# Side-chain recognition between a minibinder and a DUF1488 protein

The target was a DUF1488 domain-containing protein from Burkholderiaceae: MEVPDRAPAVSPDGRAVVFKLSARGRDVEGAVARAALEEHFWLPPDADAARTLKTFENGRNRIVAVAQRKLLARPDEPLWLTVNDFLTR

The starting design was an 80-residue minibinder: SGGTDKELAELFLKDVDKFSVKFLKKNGKLEEKDVKRLMAAAGAEFMDKYGLAKDEMDSVFNLKKKEAFEIVKEARKKYQ

In silico complex, binder last:
Amino acid sequence: MEVPDRAPAVSPDGRAVVFKLSARGRDVEGAVARAALEEHFWLPPDADAARTLKTFENGRNRIVAVAQRKLLARPDEPLWLTVNDFLTR
Amino acid sequence: SGGTDKELAELFLKDVDKFSVKFLKKNGKLEEKDVKRLMAAAGAEFMDKYGLAKDEMDSVFNLKKKEAFEIVKEARKKYQ
Repeated sequence: MEVPDRAPAVSPDGRAVVFKLSARGRDVEGAVARAALEEHFWLPPDADAARTLKTFENGRNRIVAVAQRKLLARPDEPLWLTVNDFLTR
Repeated sequence: SGGTDKELAELFLKDVDKFSVKFLKKNGKLEEKDVKRLMAAAGAEFMDKYGLAKDEMDSVFNLKKKEAFEIVKEARKKYQ
């Protein structure tokens, strides 16, 4: 069961959700921009922290898949997911 | 199944209608910039109601996307 040891959290400025990604036996910290959640994940723009975290959980599989792909492509960069990382074909 | 998504999509259209009316009663107007906010709020509540993940909500929405926007467009015309 792939449940992270730490729950995701809204960043102090409210502009991202911080989460852990397991990659090659290591935990890597990532963040997904609030703007991406608003554009691609049904987050209402006035949502509080609880709804923001619920939105993250409702989209976790997609977010993790995109995060894993980005980490493989850019292993030396901070793992920061933006609106553009979720554009569909 | 596609049948279940179709049934959920019809229920979603009813929720969009309710949200449009509620939005207009509360704010007095519904501008183009508010359409995304309204749809996101309706979708979020619908996902909670039926326990839908993002991909499931996307599938439901995409079946009746045009109709959902037409409902909001009609609500805008009625009050503007």

The site comprised a target loop, Phe41 to Asp46, and its flanking helices. The loop offered the nonpolar rings of Phe41, Trp42, Pro44 and Pro45, while the helices supplied polar groups, including Glu39, Arg51, Asn58 and Arg62. The binder met this surface with its second and third helices.

Every structure and outcome described here was computed, and none was measured. Each mutant was made from the template, the best design up to that point, and compared with it.

## 1. Asp48Ile

Asp48, on binder helix 2, formed a salt bridge with target Arg51. Replacing it with isoleucine brought a large predicted loss, and the mutant could not be placed reliably on the target. A branched hydrocarbon cannot pair with arginine and was probably ill suited to these polar surroundings.

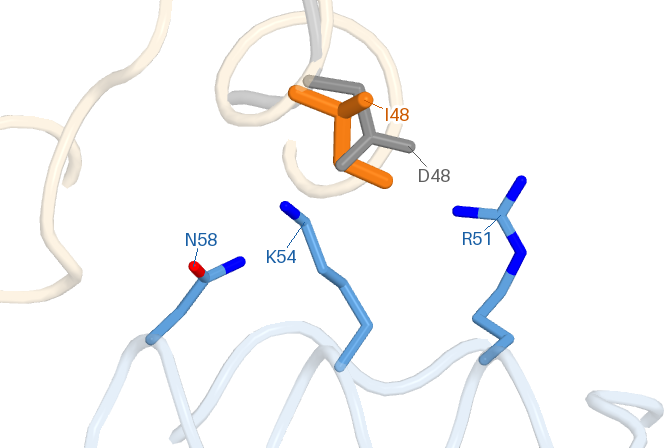
Asp48Ile laid onto the template's pose, with the old side chain in gray, the new one in orange, and target Arg51, Lys54 and Asn58 in blue. These views use one predicted model apiece and draw its polar contacts as dashes; the text follows the consensus of the predictions, so the two can differ.

## 2. Lys54Phe

The binder's Lys54, on helix 3, lay against target Phe41 and Arg62 and hydrogen-bonded to the backbone of His40, while its own backbone bonded to that of target Asn58. With phenylalanine here, computed binding went down sharply. No dependable complex emerged, perhaps because a rigid ring was too bulky where the two backbones met.

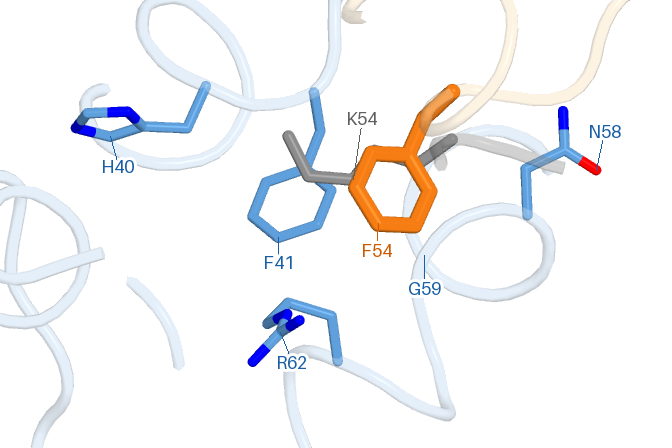
Lys54Phe with target His40, Phe41, Asn58, Gly59 and Arg62.

## 3. Glu45Lys

This mutation reversed the charge of Glu45, a helix 2 residue with no persistent target contact. The modelled interface deteriorated severely, leaving the binding mode uncertain. Direct contacts did not explain this, although added positive charge may have been unfavorable near a site bearing several basic residues.

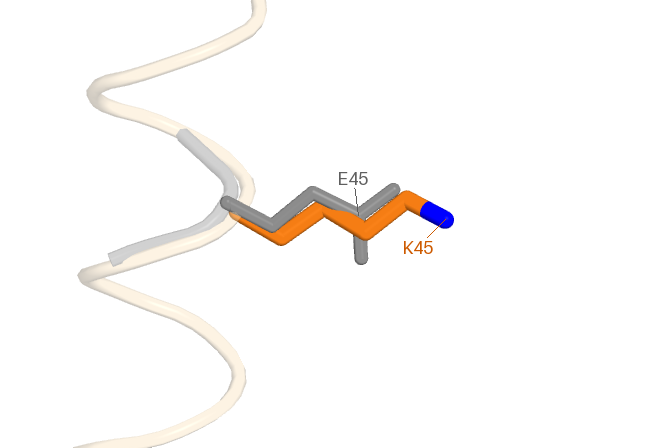
Glu45Lys, with no target residue near enough to be drawn.

## 4. Met39Leu

Met39 of binder helix 2, which only grazed target Trp42, was changed to leucine. The exchange was predicted to be damaging, and the binder's position became unclear. So light a contact offers little explanation, but the branched side chain may have packed differently within the binder.

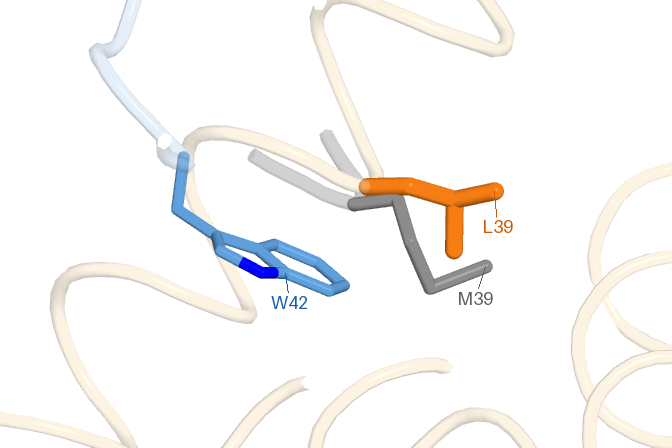
Met39Leu beside target Trp42.

## 5. Asp48Glu

Glutamate lengthened the binder's partner for target Arg51 by one methylene group while preserving its charge. A large predicted loss followed, with no well-defined complex. Negative charge alone was apparently insufficient at position 48, and the reach of the carboxylate may have mattered as well.

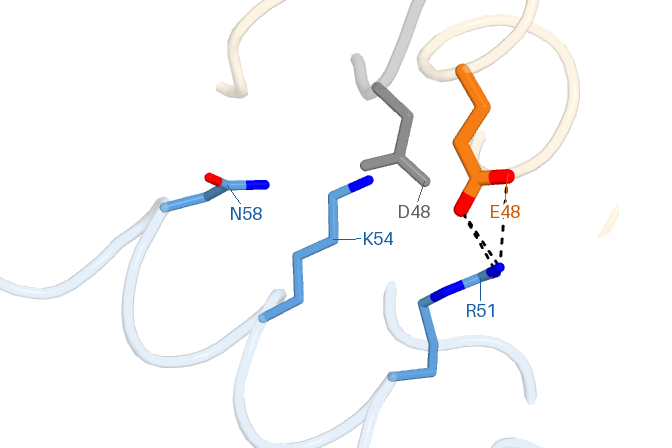
Asp48Glu with target Arg51, Lys54 and Asn58.

## 6. Met57Gln

Met57, on binder helix 3, rested against target Trp42. When it became glutamine, which is similar in length, computed binding fell steeply and no trustworthy arrangement of the chains was found. A polar amide is costly to remove from water and probably made a poor substitute for the thioether against the indole ring.

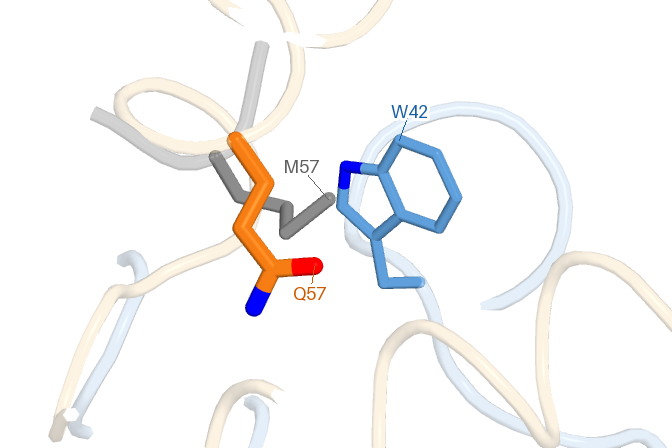
Met57Gln superimposed on the template's pose, with target Trp42.

## 7. Met57Ala

Alanine cut the same side chain, a packing partner of target Trp42, back to a methyl group. This was predicted to be highly damaging. The mutant had no convincing placement, plausibly because alanine could not reach the ring surface that methionine had covered.

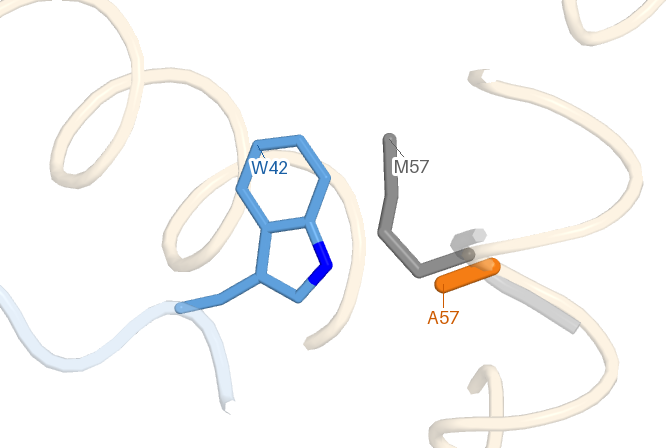
Met57Ala overlaid on the template's pose, with target Trp42.

## 8. Met57Tyr

Tyrosine offered target Trp42 an aromatic neighbor in place of the binder's Met57. The modelled interface deteriorated greatly, and its geometry was left unresolved. Aromatic rings can pack well together, but this space seemed to call for the flexible, unbranched shape of methionine.

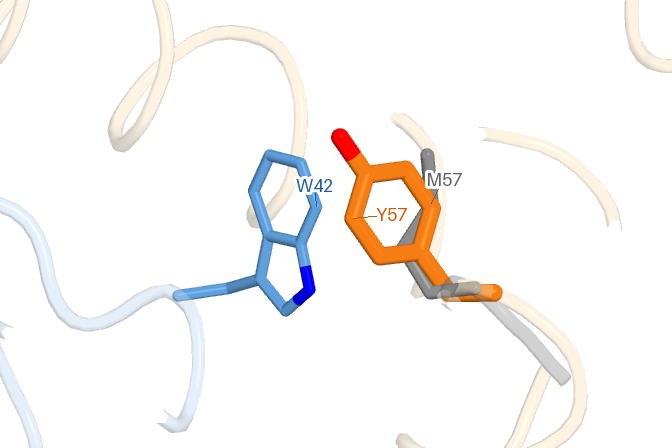
Met57Tyr laid onto the template's pose, with target Trp42.

## 9. Asp48Asn

Asparagine retained the approximate shape of the binder's Asp48 but removed the charge that paired with target Arg51. Computed binding dropped markedly, and the complex could not be modelled with confidence. Taken with the isoleucine and glutamate mutants, this suggested that the position needed both a short side chain and a negative charge.

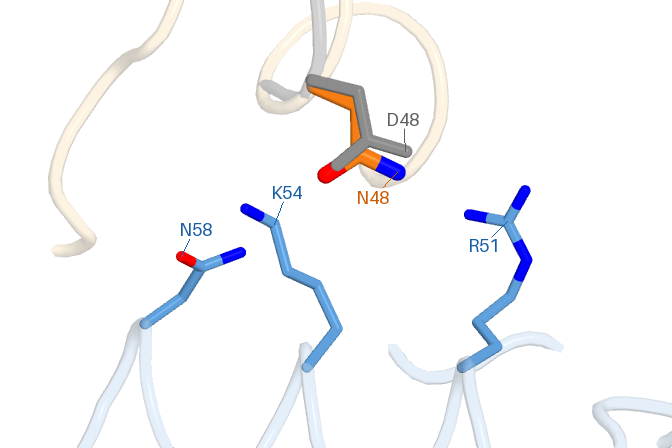
Asp48Asn superimposed on the template's pose, with target Arg51, Lys54 and Asn58.

## 10. Lys54Ser

Serine replaced the binder's Lys54, which had contacted target His40, Phe41, Asn58 and Arg62. The result was a large predicted gain, and this mutant became the template.

Ser54 kept the packing against target Phe41 and the backbone hydrogen bond with Asn58, but gave up the contacts with His40 and Arg62. Removing a positive charge beside that arginine probably relieved repulsion. Phenylalanine had also removed the charge and fared badly, so small size or polarity appeared to matter too.

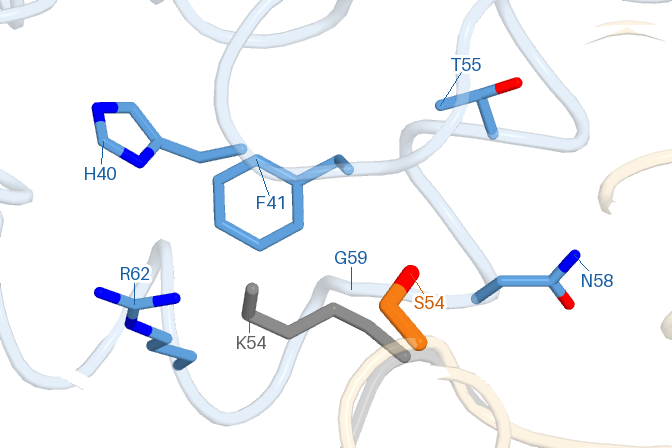
Lys54Ser with target His40, Phe41, Thr55, Asn58, Gly59 and Arg62.

## 11. Ala44Ser

Ala44 of binder helix 2 sat against target Pro44. Its mutation to serine was predicted to be tolerated but offered no advantage, so it was not retained. Ser44 preserved the proline contact and added a hydrogen bond to target Arg51. At a polar surface, such a bond may do little more than replace one made with water.

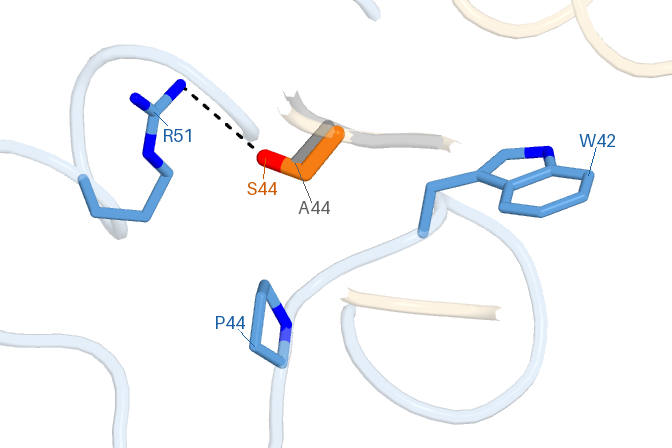
Ala44Ser with target Trp42, Pro44 and Arg51.

## 12. Leu38Trp

Tryptophan was introduced at Leu38, a helix 2 position without a lasting target contact. Computed binding went down. Trp38 likewise made no regular contact, although binder Ser54 acquired a hydrogen bond to the backbone of target Phe41. These contacts did not account for the loss, which may have arisen within the binder's own fold.

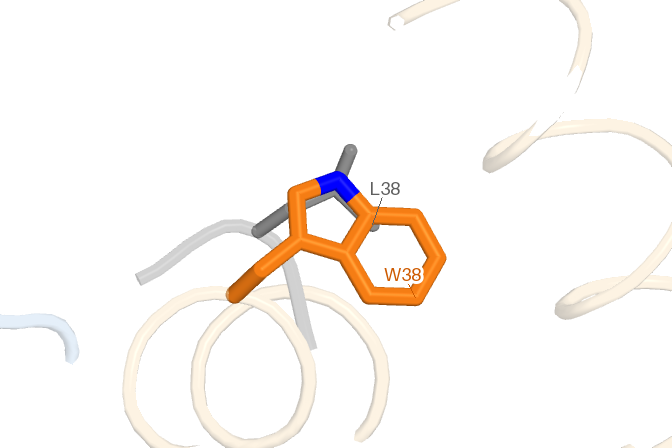
Leu38Trp, with no target residue within drawing distance.

## 13. Ala40Tyr

Ala40, on binder helix 2, lightly brushed target Trp42, Leu43 and Pro44. Enlarging it to tyrosine caused a large predicted loss. The new ring did lie against Trp42, and binder Asp48 gained a salt bridge with target Lys54. The added bulk probably kept the helix from seating properly on the loop despite these contacts.

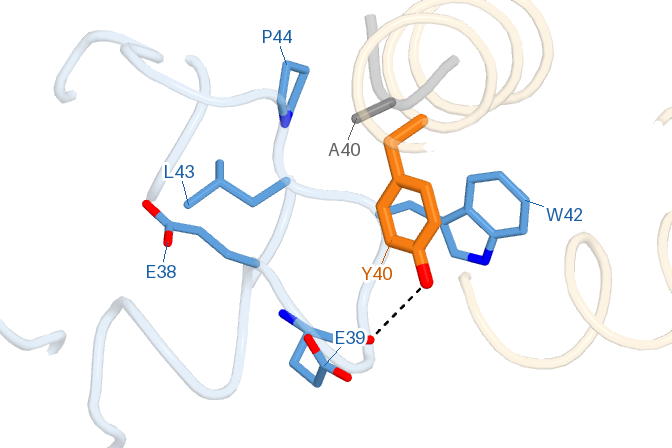
Ala40Tyr with target Glu38, Glu39, Trp42, Leu43 and Pro44.

## 14. Ala53Asn

Ala53, in the binder loop leading into helix 3, made only glancing contact with target Asn58. With asparagine in its place the modelled interface improved, and the mutation joined Lys54Ser in the template.

Asn53 itself still only skimmed that residue, but a salt bridge appeared between binder Asp58 and target Arg62. The benefit may therefore have been indirect. Asparagine often caps the start of a helix, and here it could have steadied helix 3 in a position suited to the charge pair.

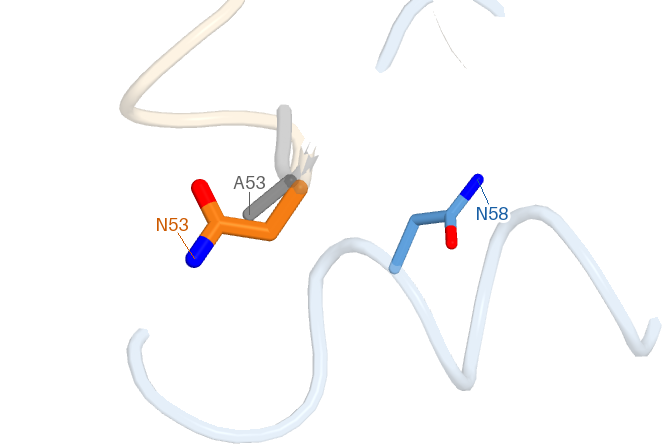
Ala53Asn beside target Asn58.

## 15. Phe61Tyr

Phe61 of binder helix 3 leaned on target Trp42, and mutation to tyrosine added a hydroxyl to its ring. Computed binding was essentially unchanged, so the template kept phenylalanine. Tyr61 maintained the tryptophan contact, suggesting that the ring common to both residues did the work.

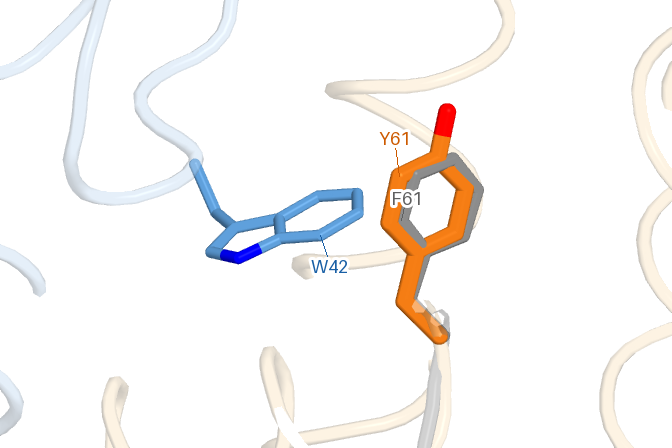
Phe61Tyr beside target Trp42.

## 16. Asp48Tyr

The binder's Asp48, still paired with target Arg51, was exchanged for tyrosine. This was predicted to be severely damaging. Tyr48 made only marginal contact with target Lys54, while Arg51 formed a salt bridge with binder Glu45 instead. The substitute pairing evidently did not compensate, in keeping with a preference for a short acidic residue at position 48.

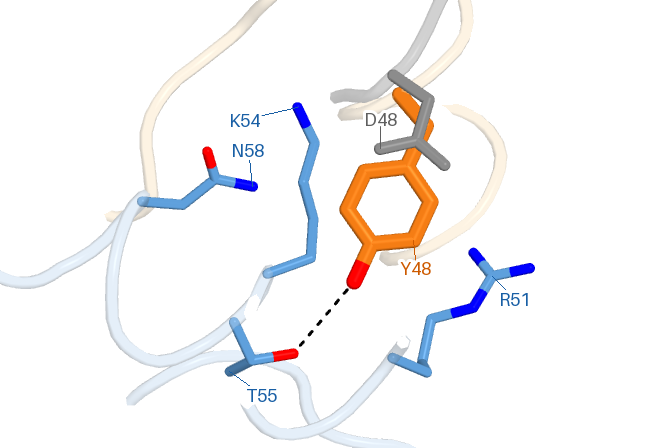
Asp48Tyr with target Arg51, Lys54, Thr55 and Asn58.

## 17. Gly43Arg

Arginine took the place of Gly43, a helix 2 residue that scarcely touched target Trp42. The modelled interface deteriorated sharply.

Arg43 packed against Trp42, as did binder Lys36, Met39 and Ala40. However, Lys36 lost its salt bridge with target Glu39, and binder Arg37 and Ala44 parted from target Pro45 and Pro44, respectively. Glycine had probably left room for the tryptophan, and filling that room shifted the helix off its other partners.

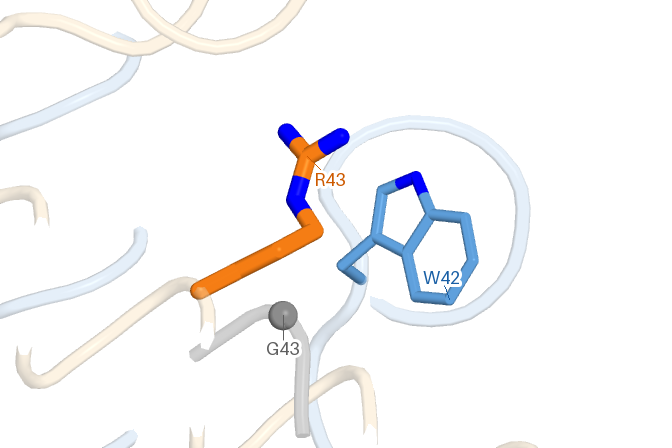
Gly43Arg beside target Trp42.

## 18. Met57Val

Valine, nonpolar but short and branched, replaced the binder's Met57 where it lay against target Trp42. The predicted loss was large, even though Val57 still touched the ring. As glutamine, alanine and tyrosine had also fared poorly, methionine seemed to supply a particular combination of reach, flexibility and hydrophobicity.

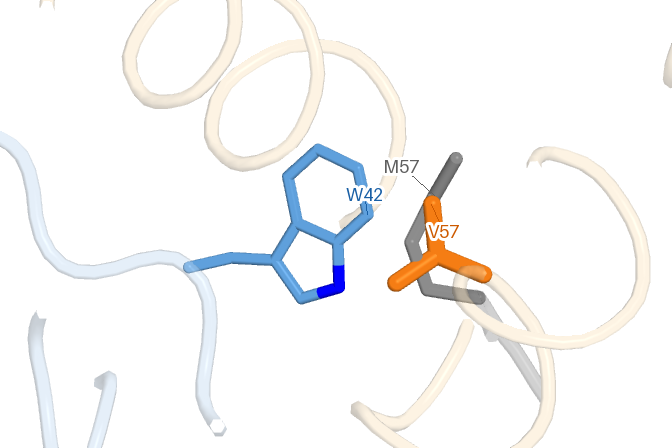
Met57Val beside target Trp42.

## 19. Ala44Tyr

The binder's Ala44, in contact with target Pro44, was enlarged to tyrosine. Computed binding stayed about level, and the mutation was not carried forward. Tyr44 packed against target Pro44, Arg51 and Lys54, but binder Met47 lost its contact with target Asn58, and binder Asp48 its salt bridge with Arg51. The new packing may have roughly repaid the interactions it displaced.

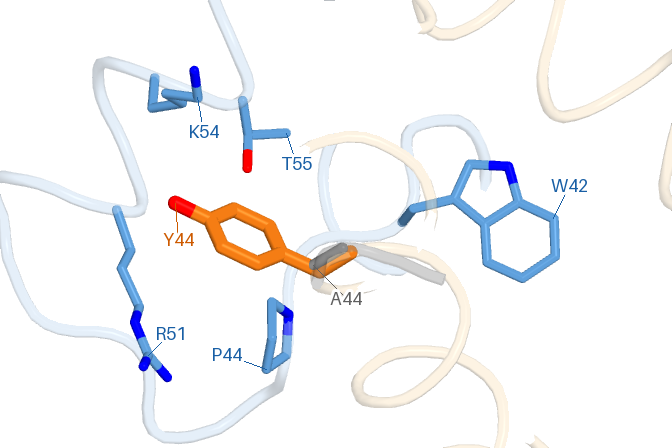
Ala44Tyr with target Trp42, Pro44, Arg51, Lys54 and Thr55.

## What the target wants from a binder

The best design carried Ala53Asn and Lys54Ser and showed a large predicted gain over the start: SGGTDKELAELFLKDVDKFSVKFLKKNGKLEEKDVKRLMAAAGAEFMDKYGLNSDEMDSVFNLKKKEAFEIVKEARKKYQ

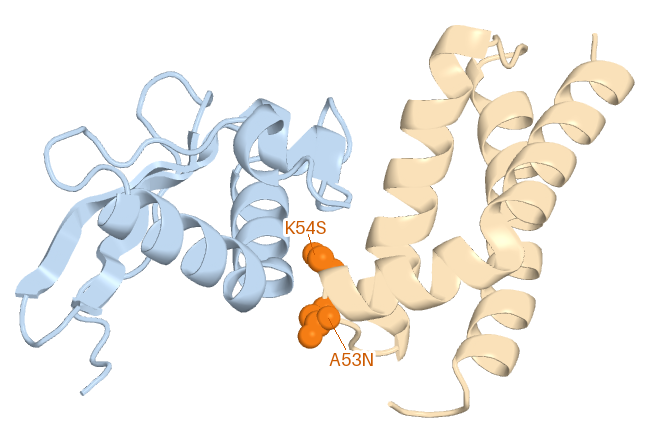
The whole final complex, with the target in pale blue, the binder in pale orange, and the side chains of binder Asn53 and Ser54 as orange spheres.

The predictions favored a closely fitted pocket for target Trp42, lined by binder Met47, Met57 and Phe61, with a hydrogen bond from Asp58. Methionine was preferred over every alternative tried at position 57, whereas position 61 accepted either phenylalanine or tyrosine. Nearby, Ala40 and Gly43 were better left small, since bulky replacements touched the tryptophan yet lowered computed binding.

Around this pocket, the favored design matched the target's charges. Binder Lys36 paired with target Glu39, binder Arg37 with Asp46, binder Asp48 with Arg51, and binder Asp58 with Arg62. Of these binder positions only 48 was varied, and aspartate was strongly preferred, although its salt bridge could be traded for other contacts when position 44 was tyrosine. That position, facing target Pro44, accommodated alanine, serine and tyrosine about equally.

At the start of helix 3, the predictions favored asparagine at position 53 and a small, neutral serine at 54, resting on target Phe41 with its backbone bonded to target Asn58. They argued against lysine or phenylalanine at 54, and against assuming that binder residues with little target contact, such as Leu38, Met39 and Glu45, are free to change.